Reshaping a nanobody against the UPF0235 protein HS1_000562

A proline, the very last residue of the chain, marks the binding site on HS1_000562, a UPF0235 protein from Thermodesulfobacteriota. The site combines hydrophobic side chains, accessible backbone and several charges.

Target sequence: MPLQEAKKGVVIKVKVQPKAQQDEILGIKGGRLRLRVKAPPQNGKANQACISLLAKIMGITKKEIKLISGAKAREKMFFIQNMKLDDLKEKLGIP

Starting nanobody: QVQLQESGGGLVQAGGSLRLSCAASGNEALLNVMGWYRQAPGKEREFVAAISIVLITKYADSVKGRFTISRDNAKNTVYLQMNSLKPEDTAVYYCASAKGRYWGQGTQVTVSS

Computed backbone of the complex, before any changes:
Amino acid sequence: MPLQEAKKGVVIKVKVQPKAQQDEILGIKGGRLRLRVKAPPQNGKANQACISLLAKIMGITKKEIKLISGAKAREKMFFIQNMKLDDLKEKLGIP
Amino acid sequence: QVQLQESGGGLVQAGGSLRLSCAASGNEALLNVMGWYRQAPGKEREFVAAISIVLITKYADSVKGRFTISRDNAKNTVYLQMNSLKPEDTAVYYCASAKGRYWGQGTQVTVSS
Repeated sequence: MPLQEAKKGVVIKVKVQPKAQQDEILGIKGGRLRLRVKAPPQNGKANQACISLLAKIMGITKKEIKLISGAKAREKMFFIQNMKLDDLKEKLGIP
Repeated sequence: QVQLQESGGGLVQAGGSLRLSCAASGNEALLNVMGWYRQAPGKEREFVAAISIVLITKYADSVKGRFTISRDNAKNTVYLQMNSLKPEDTAVYYCASAKGRYWGQGTQVTVSS
């Protein structure tokens, strides 16, 4: 389960493959949402691509999403501000 | 706010297979849960299968084990692989998003005995 309720929002755990051909959601594996992004891993570019992809599928702005761990790692955690866990489950089709 | 275009329907003998495709565009936040419904003449439209953006699937009991839903998130395209087709699978198949709020125009599937 990649989602965890937190104070005033939800934490989402991801694992990222950078330098892919497309930005894409690959499903859930090992308790993490699997992403791939075109952006390279350097200089925070992959992190920004993840934020853009998450914002797009959730229908929210990028500034509502904060990277909270894994800035230089493939396994990352993002905080989604002002989001209820059940609402995010519904948005992503998670039972 | 979304556009859904089905393809891949046709005439097939019982026991045969078809693969339906649904190309989707528009507001991507409305495409997170996509699926297929079908309607036979004189019957109510019924649920067939759904798949979420995170690839979680659900099937109607009548198609479990015979049909497989999948999606390519990079292309916003959903597929329905239909195997071991039966005459009772004959229907217009509709691609749907947002739990049936948006529909395509449908594609005819006819299964002859």

Every structure and every effect on binding described here is computed rather than measured. Numbering runs sequentially along each chain and follows no antibody scheme. All changes are in the binder, and each variant is made from the current lead, initially the starting nanobody, and compared with it.

1. Q: In CDR2, I53 rests against target I25 and L92, V54 against target I28, L33 and I94, and I56 against target I94 and P95. What follows from I to F at position 53, V to N at position 54 and I to K at position 56? A: Predicted binding is much weaker, and no reliable complex emerges. Adding bulk, polarity and charge together probably suits this hydrophobic patch poorly.

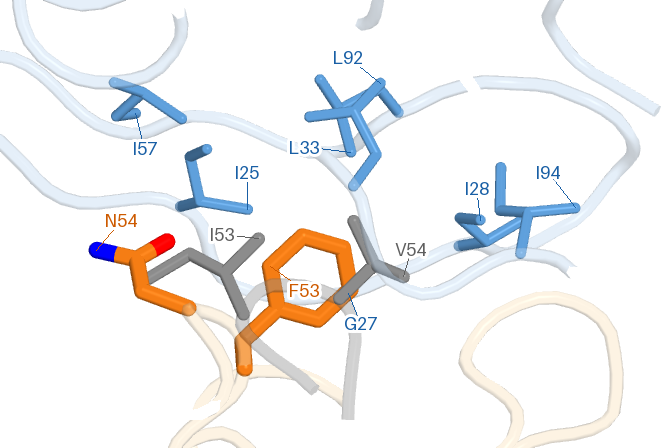
Binder I to F at position 53 and V to N at position 54, with old side chains gray, new ones orange, and target residues including I25, I28 and L92 blue. Each close-up shows one of several predicted models, with close polar atoms joined by dashes; the discussion ignores those that don't recur across predictions.

2. Q: E28 in CDR1 forms a salt bridge with target K56, and S52 in CDR2 lies against target G93. What about E to D at position 28 with S to N at position 52? A: The pair is predicted to be very harmful. The binder's placement becomes uncertain, so shorter reach at 28 and crowding at 52 are only possibilities.

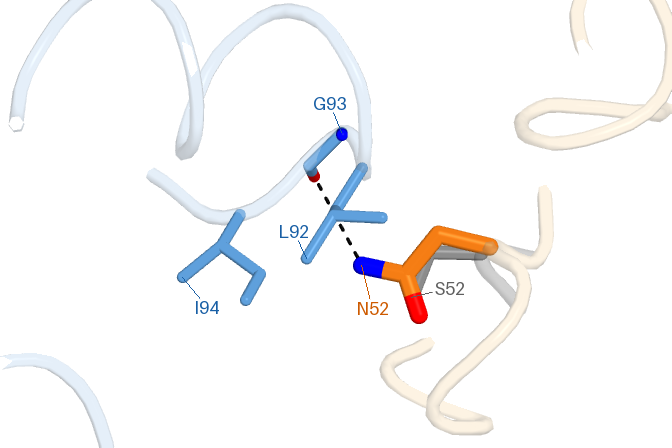
Binder S to N at position 52, with target L92, G93 and I94.

3. Q: L55 in CDR2 touches target G27, while binder L31 (CDR1) and A98 (CDR3) make no lasting contact. How do L to I at position 31, L to R at position 55 and A to G at position 98 fare? A: Predicted binding is improved, and this becomes the current lead. R55 forms a salt bridge with target E24, hydrogen-bonds to the backbone of target I25 and L26, and leans on L26. Binder V54 loses target L33. Arginine plausibly drives the gain, since the other new residues still make no steady contact, but it is not tested alone.

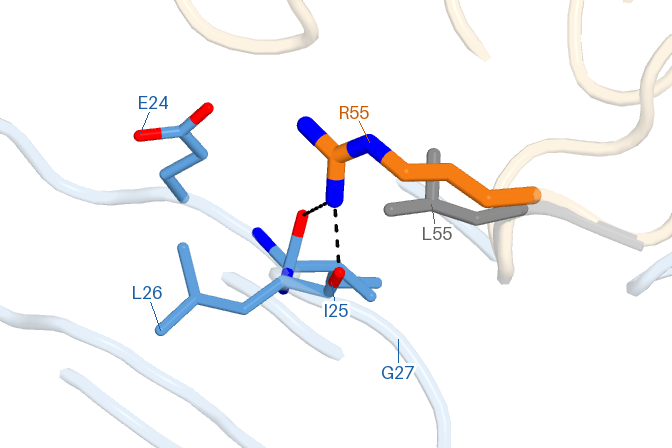
Binder L to R at position 55, with target E24, I25 and L26.

4. Q: Binder V54 touches target I28 and I94, and K99 in CDR3 forms a salt bridge with target E90. What do V to H at position 54 and K to R at position 99 do? A: They sharply reduce predicted binding, leaving no dependable structure. Arginine keeps the charge, so the larger, more polar histidine is the likelier cause.

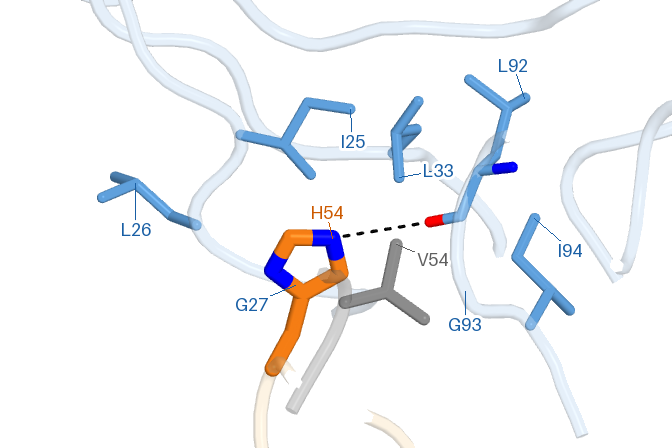
Binder V to H at position 54, with target L33, L92 and I94.

5. Q: Binder E28 pairs with target K56, and binder I56 meets target I94 and P95. What comes of E to I at position 28 and I to S at position 56? A: Predicted binding is essentially unchanged, and the current lead stays. Binder I28 touches target K56 without a salt bridge, while S56 only grazes target G93 and P95. Both the bridge and the bulk at 56 seem dispensable, unless the changes offset each other.

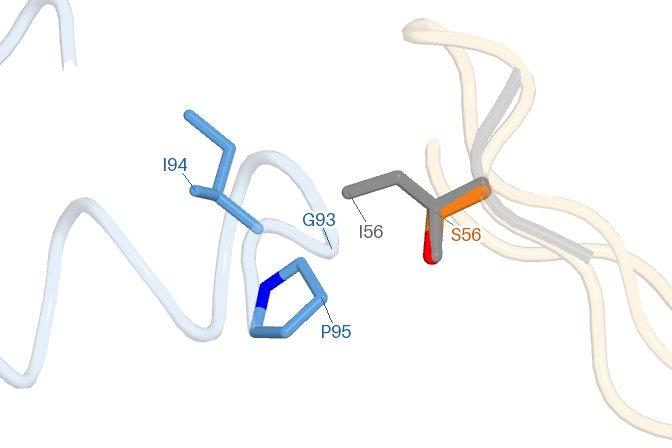
Binder I to S at position 56, with target G93, I94 and P95.

6. Q: Binder S52 hydrogen-bonds to the backbone of target G93, and binder V54 contacts target I28 and I94. How about S to Y at position 52 with V to W at position 54? A: Predicted binding is far weaker. No trustworthy arrangement is found, perhaps because two large rings cannot fit where small side chains sat.

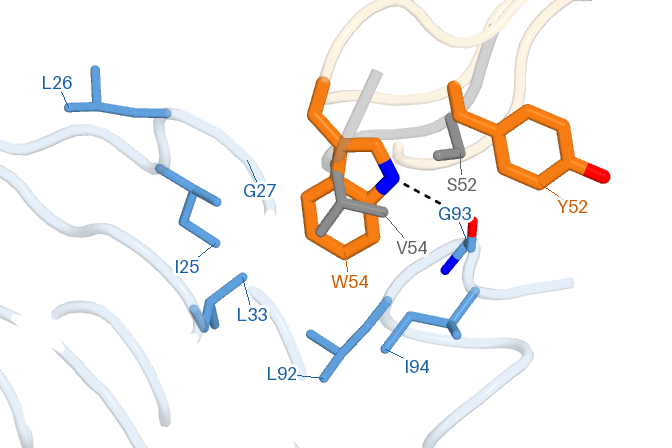
Binder S to Y at position 52 and V to W at position 54, with target L33, G93 and I94.

7. Q: A29 in CDR1 brushes target residues K56 through G59, binder I53 touches target L92, and binder I56 meets target I94 and P95. What happens with A to G at position 29 and I to V at positions 53 and 56? A: The combination is predicted to be very harmful. G29 loses contact, V53 touches target I57 and L92, and V56 keeps only target P95. Despite new contacts nearby, the salt bridges to target K56 and E24 disappear, suggesting that the loops settle differently.

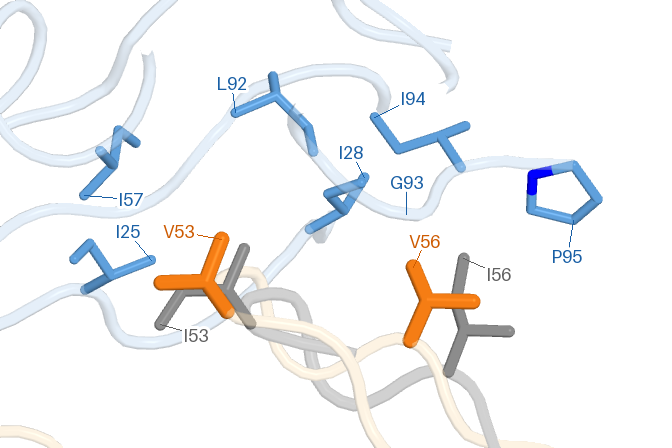
Binder I to V at positions 53 and 56, with target I57, L92 and P95.

8. Q: Binder S52 bonds to target G93, R55 engages target E24, I25 and L26, and K99 pairs with target E90. What of S to T at position 52, R to P at position 55 and K to R at position 99? A: Predicted binding is greatly reduced. R99 keeps its salt bridge, but T52 touches target G93 without the hydrogen bond, and P55 merely skims target G27. The polar contacts lost at 52 and 55 may be responsible.

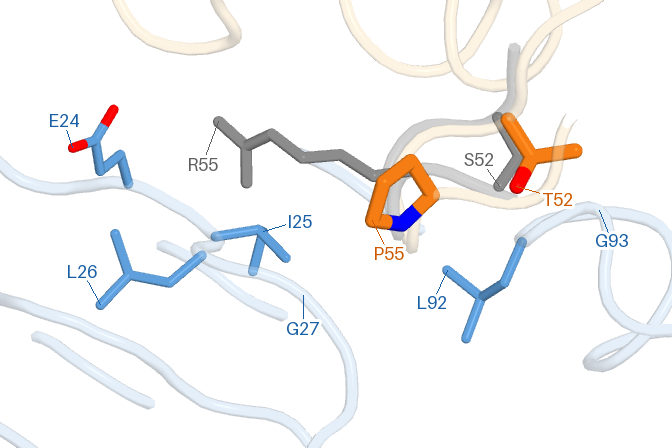
Binder S to T at position 52 and R to P at position 55, with target E24, G27 and G93.

9. Q: Binder I53 rests on target L92, and R55 engages target E24, I25 and L26. How do I to Q at position 53 and R to K at position 55 turn out? A: Much weaker binding is predicted. Q53 bonds to the backbone of target I57 and K91, while binder N32 loses its bond to target I57. K55 retains only the bond to target I25. The new hydrogen bonds may be poor compensation for hydrophobic packing at 53.

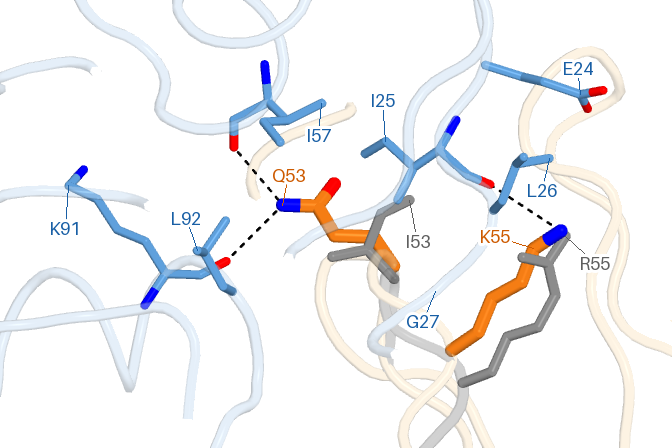
Binder I to Q at position 53 and R to K at position 55, with target I25, I57 and K91.

10. Q: With binder S52 bonded to target G93, and R55 to target E24, I25 and L26, what follows from S to T at position 52 and R to L at position 55? A: This is predicted to be very harmful. T52 touches target G93 and L55 returns to target G27, both without polar bonds. Reversing the earlier change at 55 may cost something, as may threonine's extra methyl group.

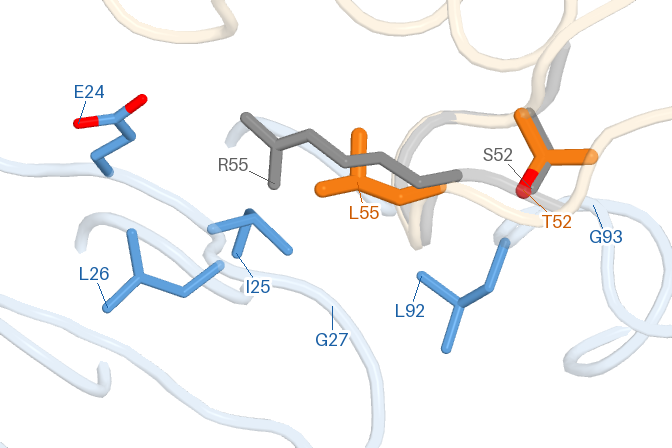
Binder S to T at position 52 and R to L at position 55, with target E24, G27 and G93.

11. Q: Binder S52 bonds to target G93, and K99 pairs with target E90. What about S to V at position 52 and K to N at position 99? A: Predicted binding is far weaker, with no credible docking. Removing the hydroxyl, the charge or both could explain it.

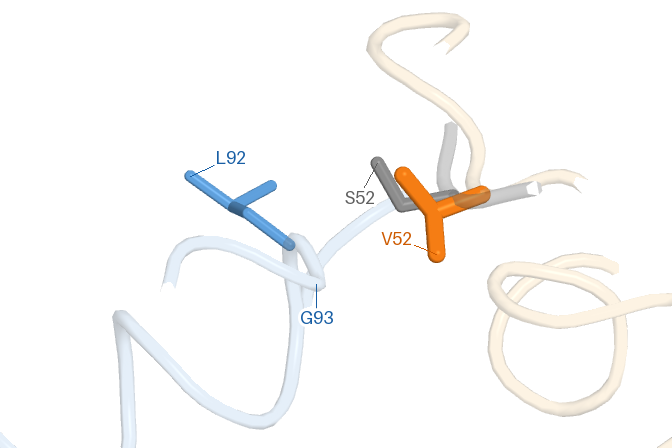
Binder S to V at position 52, with target L92 and G93.

12. Q: Binder E28 and R55 form salt bridges with target K56 and E24, respectively. What results from E to Q at position 28 and R to K at position 55? A: Predicted binding is stronger, and both changes enter the current lead. Q28 lies against target K56 and I57, and K55 against target L26. Both bridges and arginine's bonds to the backbone are gone, so the contacts do not readily explain the gain. Lysine's acceptance here points toward Q53 as the trouble in variant 9.

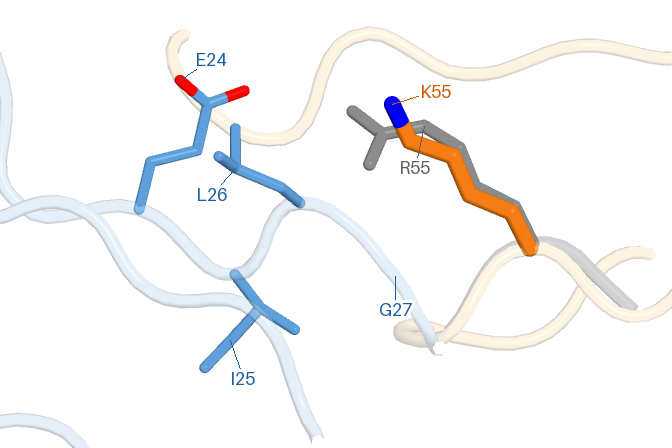
Binder R to K at position 55, with target E24, I25 and L26.

13. Q: Binder S52 now simply touches target G93, and I56 meets target I94 and P95. How do S to R at position 52 and I to L at position 56 fare? A: Predicted binding is greatly reduced. R52 bonds to the backbone of target G93, L56 keeps only target P95, and binder I53 trades target I25 for I57. Accommodating arginine may displace the loop.

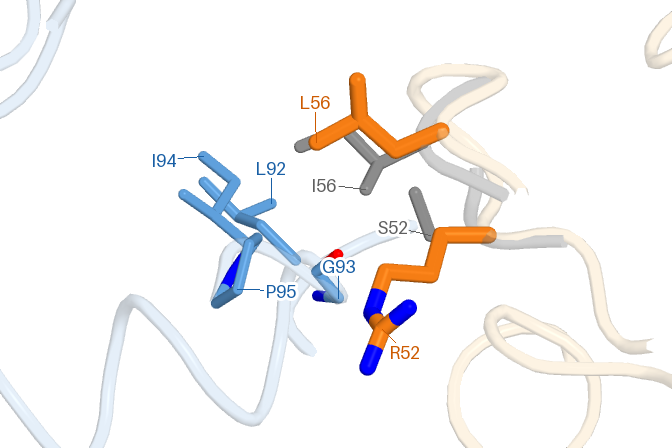
Binder S to R at position 52 and I to L at position 56, with target G93, I94 and P95.

14. Q: Binder A29 grazes target K56 through G59, and K99 pairs with target E90. What do A to M at position 29 and K to N at position 99 do? A: They are predicted to be harmless but bring no gain, so neither is kept. M29 reaches target M58, G59 and K91, while N99 loses steady contact. Either the new packing offsets the lost bridge, or that bridge matters little, which would implicate V52 in variant 11.

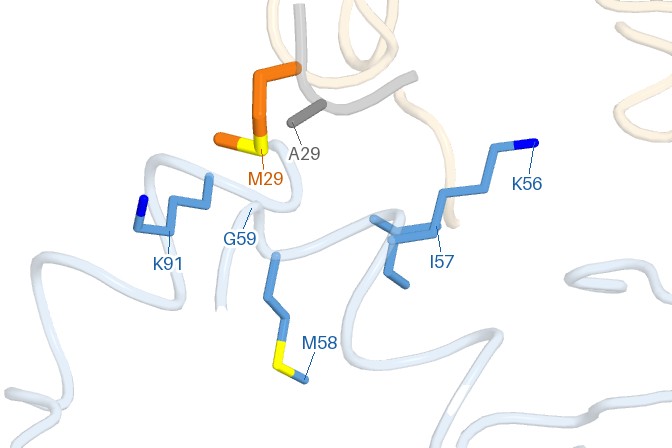
Binder A to M at position 29, with target M58, G59 and K91.

15. Q: V33 in CDR1 lightly brushes target G93, where binder S52 also rests. What happens with V to S at position 33 and S to Y at position 52? A: Predicted binding is weaker. S33 makes no lasting contact, Y52 stays on target G93, and binder I56 loses target I94. The ring may nudge CDR2 aside, though the change at 33 could also contribute.

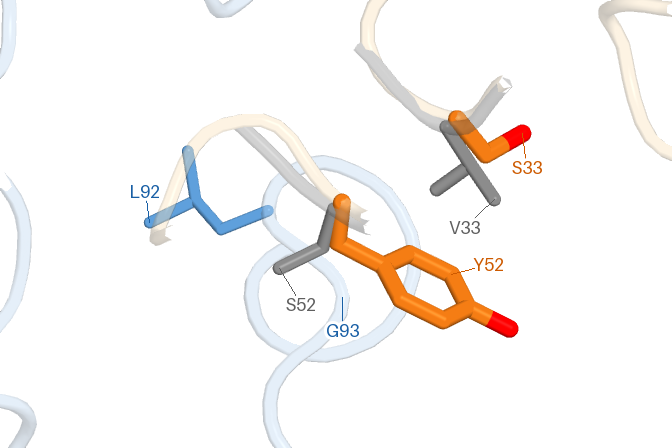
Binder V to S at position 33 and S to Y at position 52, with target L92 and G93.

16. Q: Binder A29 skims target K56 through G59, N32 in CDR1 bonds to the backbone of target I57 and K91, and V54 touches target I28 and I94. What of A to Y at position 29, N to D at position 32 and V to A at position 54? A: The set is predicted to be very harmful, and no reliable complex remains. Aspartate cannot donate asparagine's hydrogen bonds and alanine offers less packing, but any of the changes could be responsible.

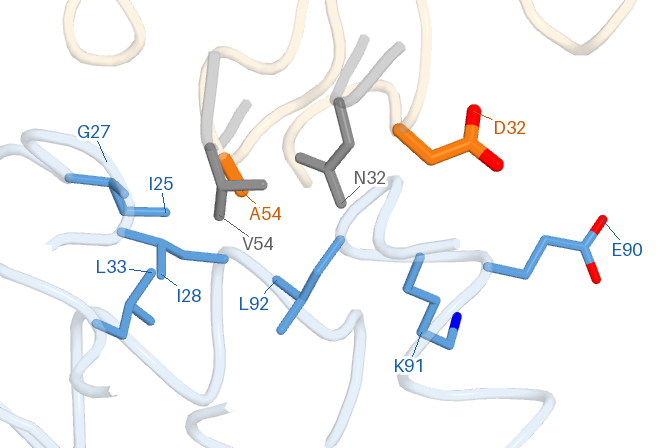
Binder N to D at position 32 and V to A at position 54, with target I28, K91 and L92.

17. Q: Binder A29 brushes target K56 through G59, and K55 leans on target L26. How do A to W at position 29 and K to Y at position 55 turn out? A: The pair is predicted to be helpful and joins the current lead. W29 settles against target G59 and Y55 against target L26, while framework A74 loses target Q22. Broad rings may cover these surfaces better, though neither can be credited alone.

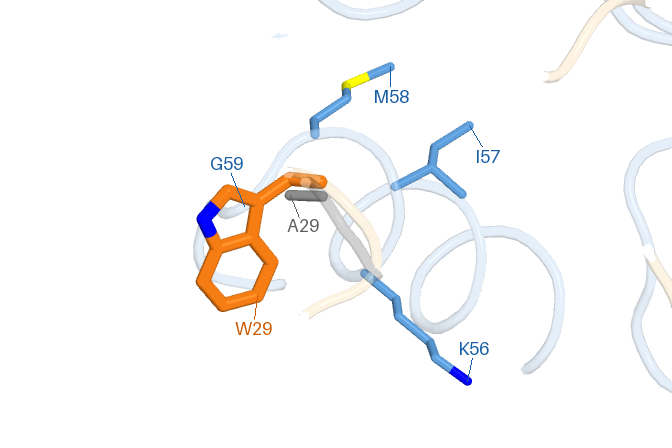
Binder A to W at position 29, with target K56, I57, M58 and G59.

Variant 17 is the best overall, with far stronger predicted binding than the start. It carries the new residues Q28, W29, I31, Y55 and G98.

Final nanobody: QVQLQESGGGLVQAGGSLRLSCAASGNQWLINVMGWYRQAPGKEREFVAAISIVYITKYADSVKGRFTISRDNAKNTVYLQMNSLKPEDTAVYYCASGKGRYWGQGTQVTVSS

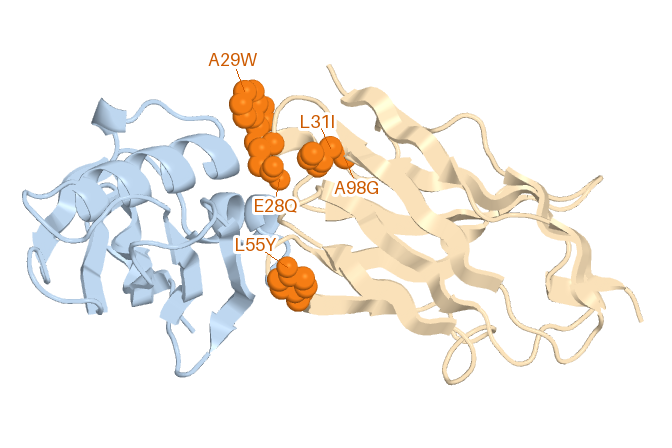
The final complex, with the target pale blue, the binder pale orange and side chains that differ from the start as orange spheres.

The predictions favor a compact CDR2 core: a small serine at 52 beside target L92 and G93, isoleucine at 53 against target I25, I57 and L92, and valine at 54 against target I28. Every variant that alters this core has weaker predicted binding, although each includes more than one change. Around it, binder N32 and framework N73 supply hydrogen bonds to the target backbone.

The surrounding positions appear more adaptable. The predictions favor neutral glutamine at 28 and aromatic rings at 29 and 55, and they tolerate serine at 56 and asparagine at 99 in the combinations tried. No individual salt bridge appears essential. What they argue against is replacing serine 52 with anything larger, or altering the size or hydrophobic character of positions 53 and 54.